# Substitution by substitution: an antibody against an acyl carrier protein

The starting design is an antibody Fv that sits against a largely helical, acidic face of an acyl carrier protein from Actinomycetota.

Target: MATTEEIRAQLAELVNDVAGTPVEDVQLDKSFVDDLDVDSLAMVEIIVGCEEKFGVTIPDEESKNLKTVGDAVAYIEAHS

Starting design: VH: QVQLVQSGAEVKKPGASVKVSCKASGYTDGLLIIHWVRQAPGQGLEWVGWISIDGRAEFYAQKFRGRVTMTRDTSISTAYMELSRLRSDDTAVYYCARLARKGSDTMLDYWGRGTLVTVSS VL: QAVLTQPPSVSGAPGQRVTISCTGSSSNIGAGKAVHWYQQLPGTAPKLLIYGNNKRPSGVPDRFSGSKSGTSASLAITGLQAEDEADYYCQSLDKSTDENVFGGGTQLTVL

Binder positions carry H: for the heavy chain or L: for the light chain, and target residues have no prefix. Numbering runs sequentially along each chain.

H:L31, H:I33, H:W50, H:A57 and H:L99 cover the target's L41, V44 and E45. Around them, H:R56 pairs with E51 and H:R101 with E45, while the light chain meets D37, D39 and S40. All structures and binding effects here are model predictions, so experiments might show something different.

Each round modifies the parent, meaning the best design so far.

## Round 1: K to Y at position L:33

Problem: L:K33 forms a salt bridge with D37. With tyrosine there, how does predicted binding compare with the parent's?

Solution: It is predicted to be worse, so the parent stays. No reliable pose emerges, but losing the positive charge beside D37 is a plausible cause.

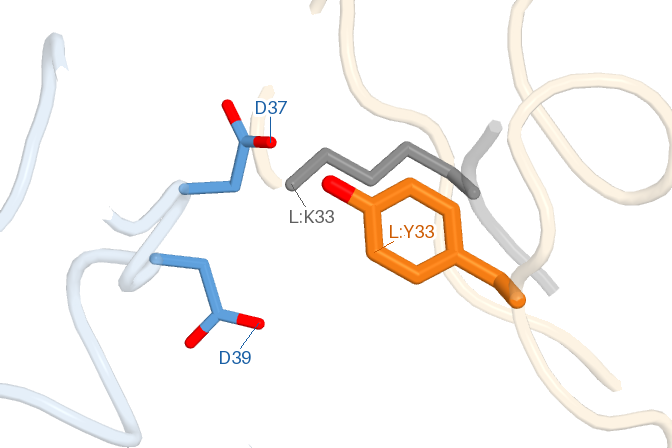
K to Y at position L:33 near D37 and D39, with the old side chain gray, the new one orange and target residues blue. In every panel, a dashed line is a polar contact in that particular model; only those that persist from model to model count as bonds in the text.

## Round 2: W to I at position H:50

Problem: H:W50 rests against L41 and V44. Does isoleucine make this a weaker binder?

Solution: Yes, it is predicted to be weaker, and tryptophan stays. The variant cannot be placed with confidence; isoleucine probably covers too little of this hydrophobic patch.

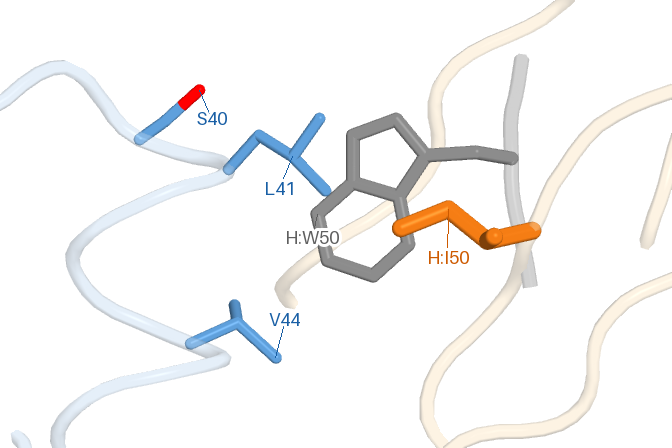
W to I at position H:50, with S40, L41 and V44.

## Round 3: G to Y at position H:55

Problem: H:G55 has no lasting contact with the target. Does a tyrosine variant gain or lose affinity?

Solution: It gains predicted affinity and becomes the parent. H:Y55 lies against V44, I47 and V48 and hydrogen bonds to D60 and the I58 backbone. Tyrosine likely suits this spot because its ring covers nonpolar surface while its hydroxyl reaches the polar rim.

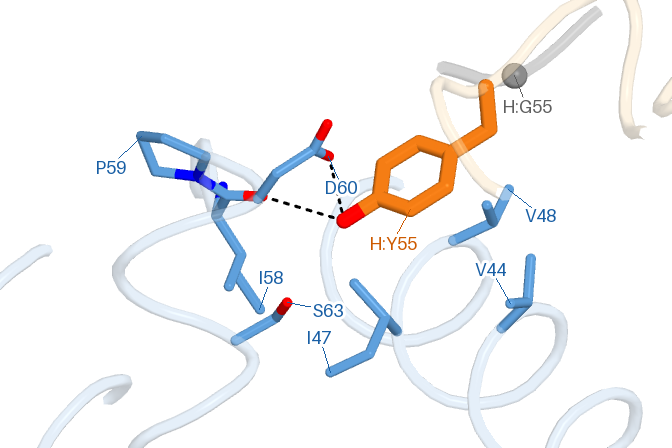
G to Y at position H:55, with V44, I47, V48, I58 and D60.

## Round 4: W to S at position H:50

Problem: H:W50 now touches S40 and L41. Following a change to serine, how does binding compare with the parent's?

Solution: Predicted binding is far worse, and the substitution is dropped. The pose is uncertain, but small, polar serine presumably replaces little of the large ring's packing.

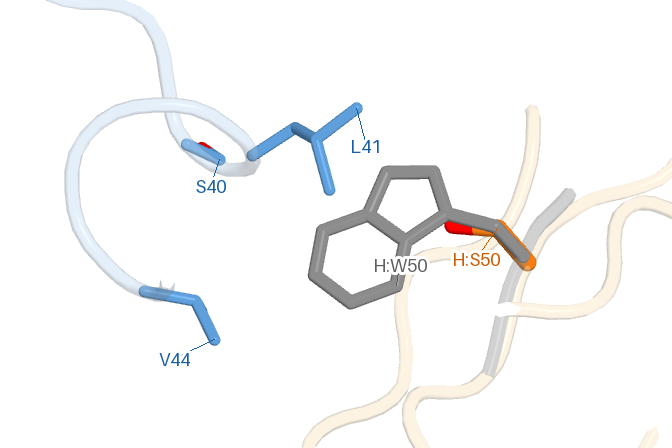
W to S at position H:50, overlaid on the parent's pose, with S40, L41 and V44.

## Round 5: R to E at position H:101

Problem: H:R101 leans on V18 and forms a salt bridge with E45. Does glutamate weaken the binder?

Solution: Yes, it is predicted to be much weaker, so arginine stays. There is no dependable pose to inspect, though a negative charge would probably be repelled by this acidic surface.

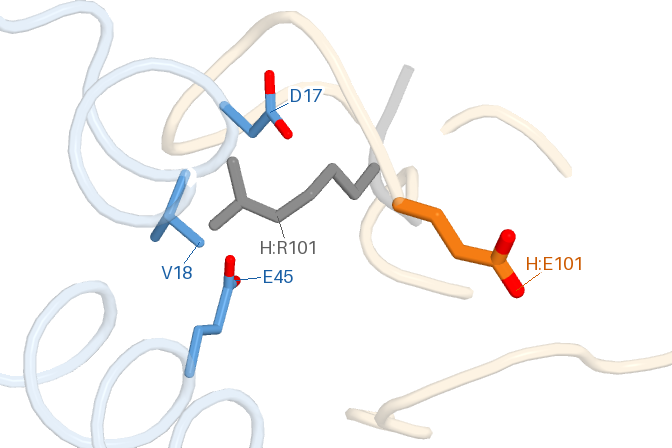
R to E at position H:101, with D17, V18 and E45.

## Round 6: S to I at position H:52, L to N at position H:99

Problem: H:S52 makes no consistent contact, and H:L99 presses on L41. With isoleucine and asparagine respectively, is affinity gained or lost?

Solution: The predicted gain is large, and both substitutions carry forward. H:I52 settles against L41 and V44, while H:N99 only grazes L41. The new hydrophobic packing may help, but this round cannot separate the two contributions.

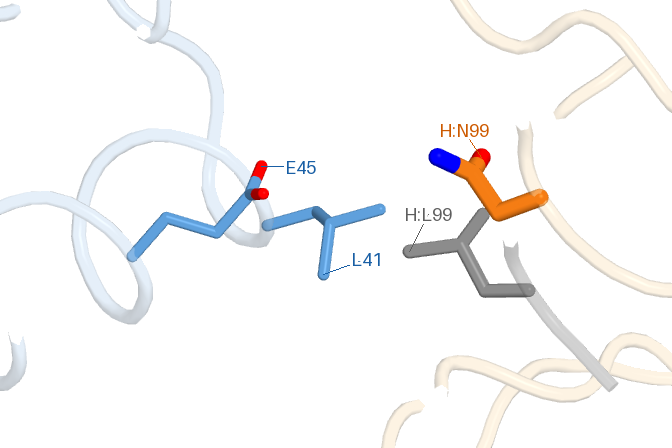
L to N at position H:99, with L41 and E45.

## Round 7: L to M at position H:31, Y to W at position H:55

Problem: H:L31 touches E45 and V48, and H:Y55 now covers V44 and V48. With methionine and tryptophan in their places, how does binding compare?

Solution: It is predicted to be worse, and the parent stands. Both residues keep those partners, and H:W55 also reaches E51. The contacts do not explain the decline, and either substitution could be responsible.

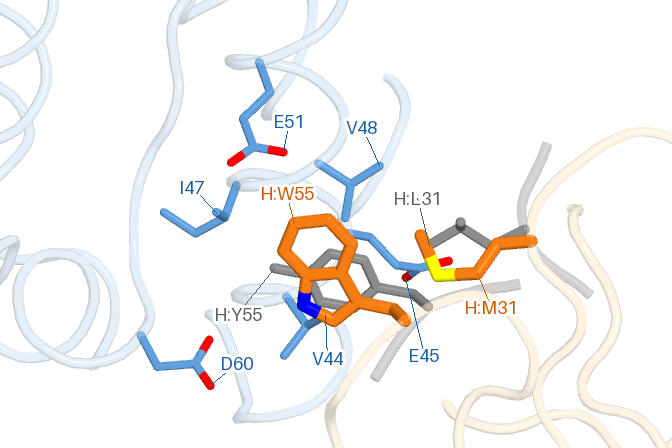
L to M at position H:31 and Y to W at position H:55, with V44, E45, V48 and E51.

## Round 8: I to F at position H:33

Problem: H:I33 sits against L41 and E45. Does phenylalanine make the binder weaker?

Solution: Yes, far weaker in the prediction, so isoleucine stays. H:F33 touches the same residues, which leaves the loss unexplained. The larger, rigid ring may fit the space poorly.

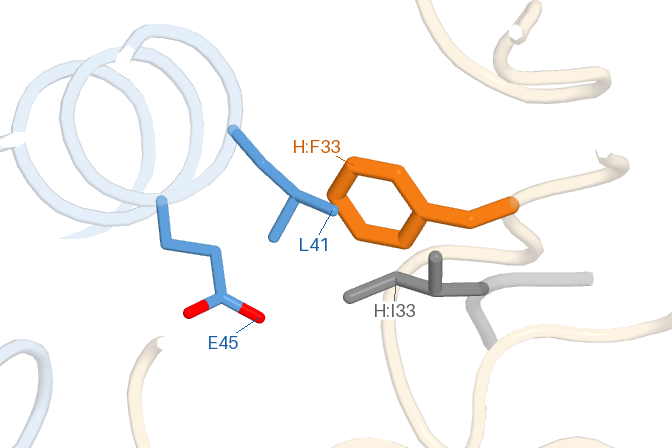
I to F at position H:33, with L41 and E45.

## Round 9: D to Q at position L:98

Problem: L:D98 contacts D39 and S40, hydrogen bonding to the latter. Does the glutamine variant gain or lose affinity?

Solution: It loses predicted affinity and is set aside. L:Q98 still touches D39 and hydrogen bonds to S40, including its backbone, while H:K102 picks up D17. Nothing in these contacts clearly accounts for the loss.

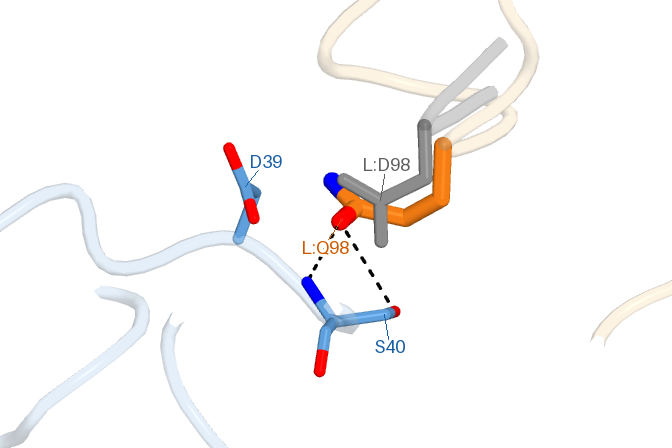
D to Q at position L:98, with D39 and S40.

## Round 10: Y to R at position H:55, G to W at position H:103

Problem: H:Y55 covers V44 and V48, while H:G103 just brushes V18. With arginine and tryptophan respectively, how does the binder compare with the parent?

Solution: It is predicted to bind worse, and neither substitution is kept. H:R55 retains V48, forms salt bridges with E51 and D60 and hydrogen bonds to the I58 backbone, but leaves V44. H:W103 finds no stable partner. Lost ring packing or unused bulk may outweigh the new charge pairs.

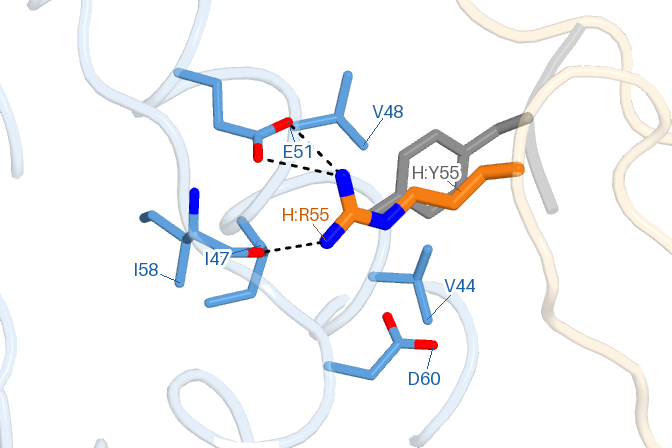
Y to R at position H:55, with V44, V48, E51, I58 and D60.

## Round 11: I to S at position H:52, Y to G at position H:55

Problem: H:I52 touches L41 and V44, and H:Y55 touches V44 and V48. Does restoring the original serine and glycine weaken binding?

Solution: Yes, modelled binding weakens, so the parent stays. Neither restored residue holds a contact. H:N99 gains a hydrogen bond to E45 and H:R101 reaches D39 and A42, but packing is lost between H:F59 and S40, L:K95 and D37, and L:D98 and D39. Uncovering the hydrophobic patch is a likely cost.

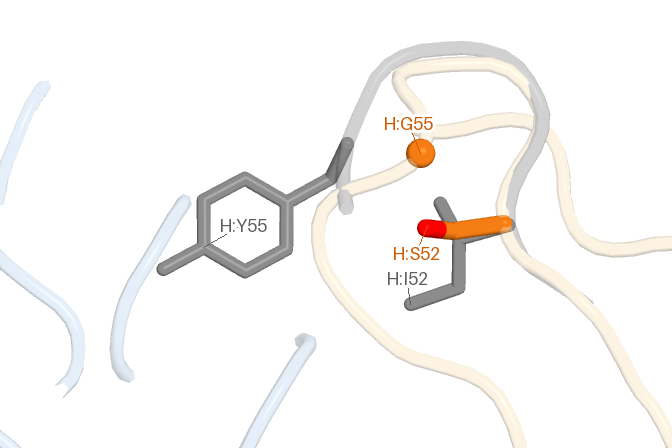
I to S at position H:52 and Y to G at position H:55, with the parent overlaid on the new pose and no target residue near enough to draw.

## Round 12: L to F at position L:93

Problem: L:L93 rests on D39. Does phenylalanine bring a gain or a loss of affinity?

Solution: It brings a predicted gain, and this variant becomes the parent. L:F93 still rests on D39. The backbones of H:G103 and H:S104 gain hydrogen bonds to E45 and D39 respectively, while L:K95 loses its packing against D37, as does L:D98 against D39. The ring may help indirectly, by reseating the neighbouring heavy-chain loop.

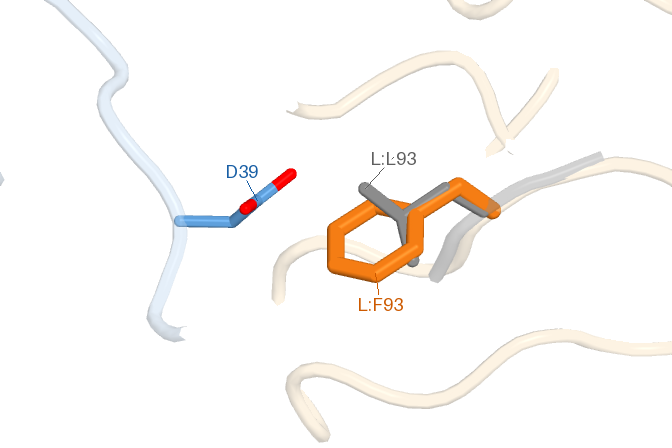
L to F at position L:93, with D39.

## Round 13: F to M at position L:93, D to A at position L:98

Problem: L:F93 contacts D39, and L:D98 hydrogen bonds to the side chain and backbone of S40, close to the like charge of D39. After changes to methionine and alanine, how does binding compare?

Solution: It is predicted to be far worse, and both are dropped. L:M93 hardly reaches D39, and L:A98 has no regular partner. The links from H:R56 to D60, H:F59 to S40 and H:G103 to E45 also disappear, suggesting that the pair loosens the wider interface.

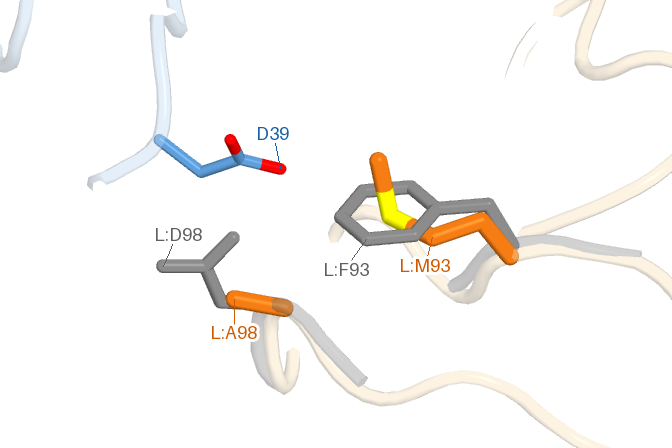
F to M at position L:93 and D to A at position L:98 near D39, with the parent overlaid on the new pose.

## Round 14: G to Y at position H:103

Problem: The H:G103 backbone hydrogen bonds to E45. Does tyrosine make this a weaker binder?

Solution: No, predicted binding is about the same, and the parent is retained. H:Y103 lies on A19 and G20, H:R101 pairs with E45, and the H:S104 backbone trades D39 for the V18 backbone. Gains and losses appear to cancel.

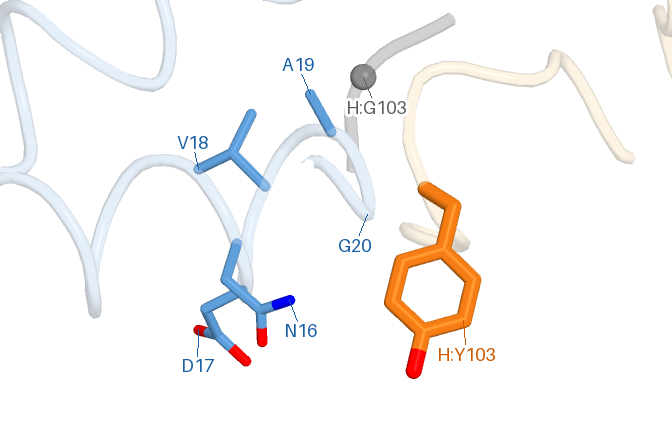
G to Y at position H:103 near V18, A19 and G20, with the parent overlaid on the new pose.

## Round 15: D to N at position L:98

Problem: L:D98 holds the side chain and backbone of S40 while sitting near negatively charged D39. Does neutral asparagine gain or lose affinity?

Solution: The predicted loss is large, so aspartate stays. L:N98 bonds to the S40 side chain but not its backbone. Since glutamine reaches both and still loses in round 9, the carboxylate itself, a strong hydrogen bond acceptor, may be what matters.

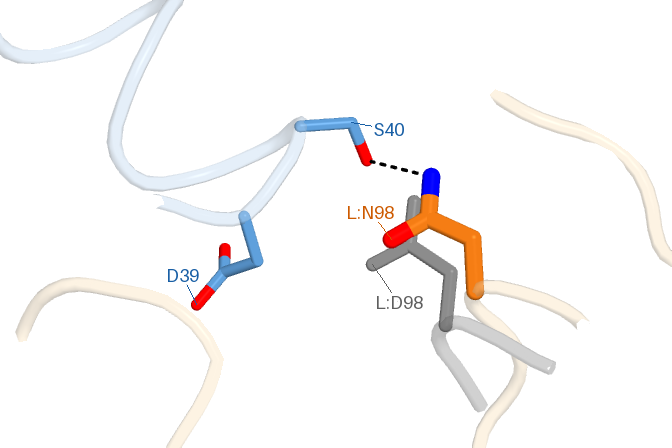
D to N at position L:98, with D39 and S40.

## Round 16: W to I at position H:50

Problem: H:W50 lies against S40 and L41 in the current parent. With isoleucine in this setting, how does binding compare?

Solution: It is predicted to be far worse, with no trustworthy pose, and tryptophan stays. The improvements elsewhere apparently cannot replace its broad ring.

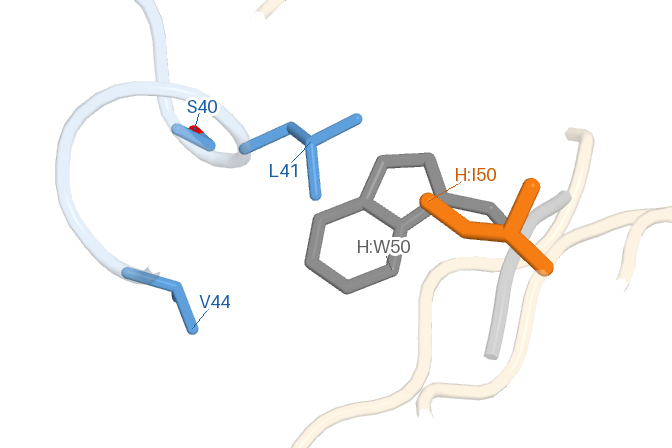
W to I at position H:50, with S40, L41 and V44.

## Round 17: R to G at position H:56, D to N at position L:98

Problem: H:R56 forms a salt bridge with D60, and L:D98 bonds to the side chain and backbone of S40. Do glycine and asparagine, respectively, weaken the binder?

Solution: Yes, it is predicted to be much weaker, and the parent stands. H:G56 loses touch with the target, and L:N98 keeps only the side-chain bond to S40. Asparagine alone is already very costly, so the effect of removing arginine is unclear.

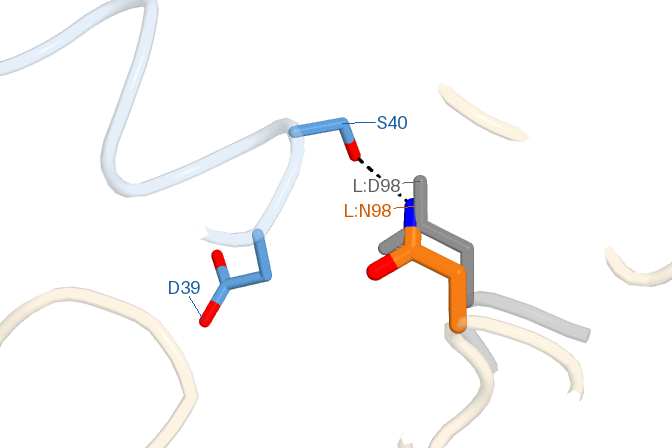
D to N at position L:98, with D39 and S40.

## The final design

The best design comes from round 12 and is predicted to bind far better than the start, with a confidently modelled interface. It carries S to I at position H:52, G to Y at position H:55, L to N at position H:99 and L to F at position L:93.

Final design: VH: QVQLVQSGAEVKKPGASVKVSCKASGYTDGLLIIHWVRQAPGQGLEWVGWIIIDYRAEFYAQKFRGRVTMTRDTSISTAYMELSRLRSDDTAVYYCARNARKGSDTMLDYWGRGTLVTVSS VL: QAVLTQPPSVSGAPGQRVTISCTGSSSNIGAGKAVHWYQQLPGTAPKLLIYGNNKRPSGVPDRFSGSKSGTSASLAITGLQAEDEADYYCQSFDKSTDENVFGGGTQLTVL

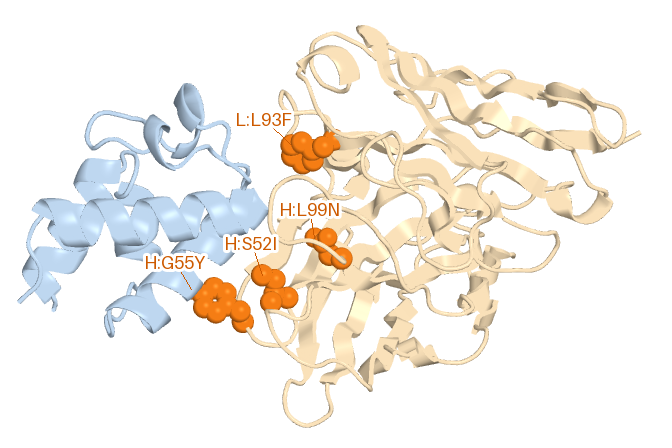
The final complex, with the target pale blue, the binder pale orange and side chains that differ from the start as orange spheres.

## What this target wants

The predictions favor hydrophobic cover over L41, V44 and V48: tryptophan at H:50, tyrosine at H:55, and aliphatic side chains at H:31, H:33 and H:52, although H:31 and H:52 only ever change alongside another position. At the acidic rim, they favor positive charge at L:33 and H:101, phenylalanine at L:93 against D39, and aspartate at L:98 to hold S40.

They argue against shrinking H:W50, putting phenylalanine at H:33, reversing the charge at H:101 or neutralizing L:D98, despite its acidic neighbour. Extra contacts alone do not ensure better predicted binding; the shape and chemistry of each side chain seem to matter more.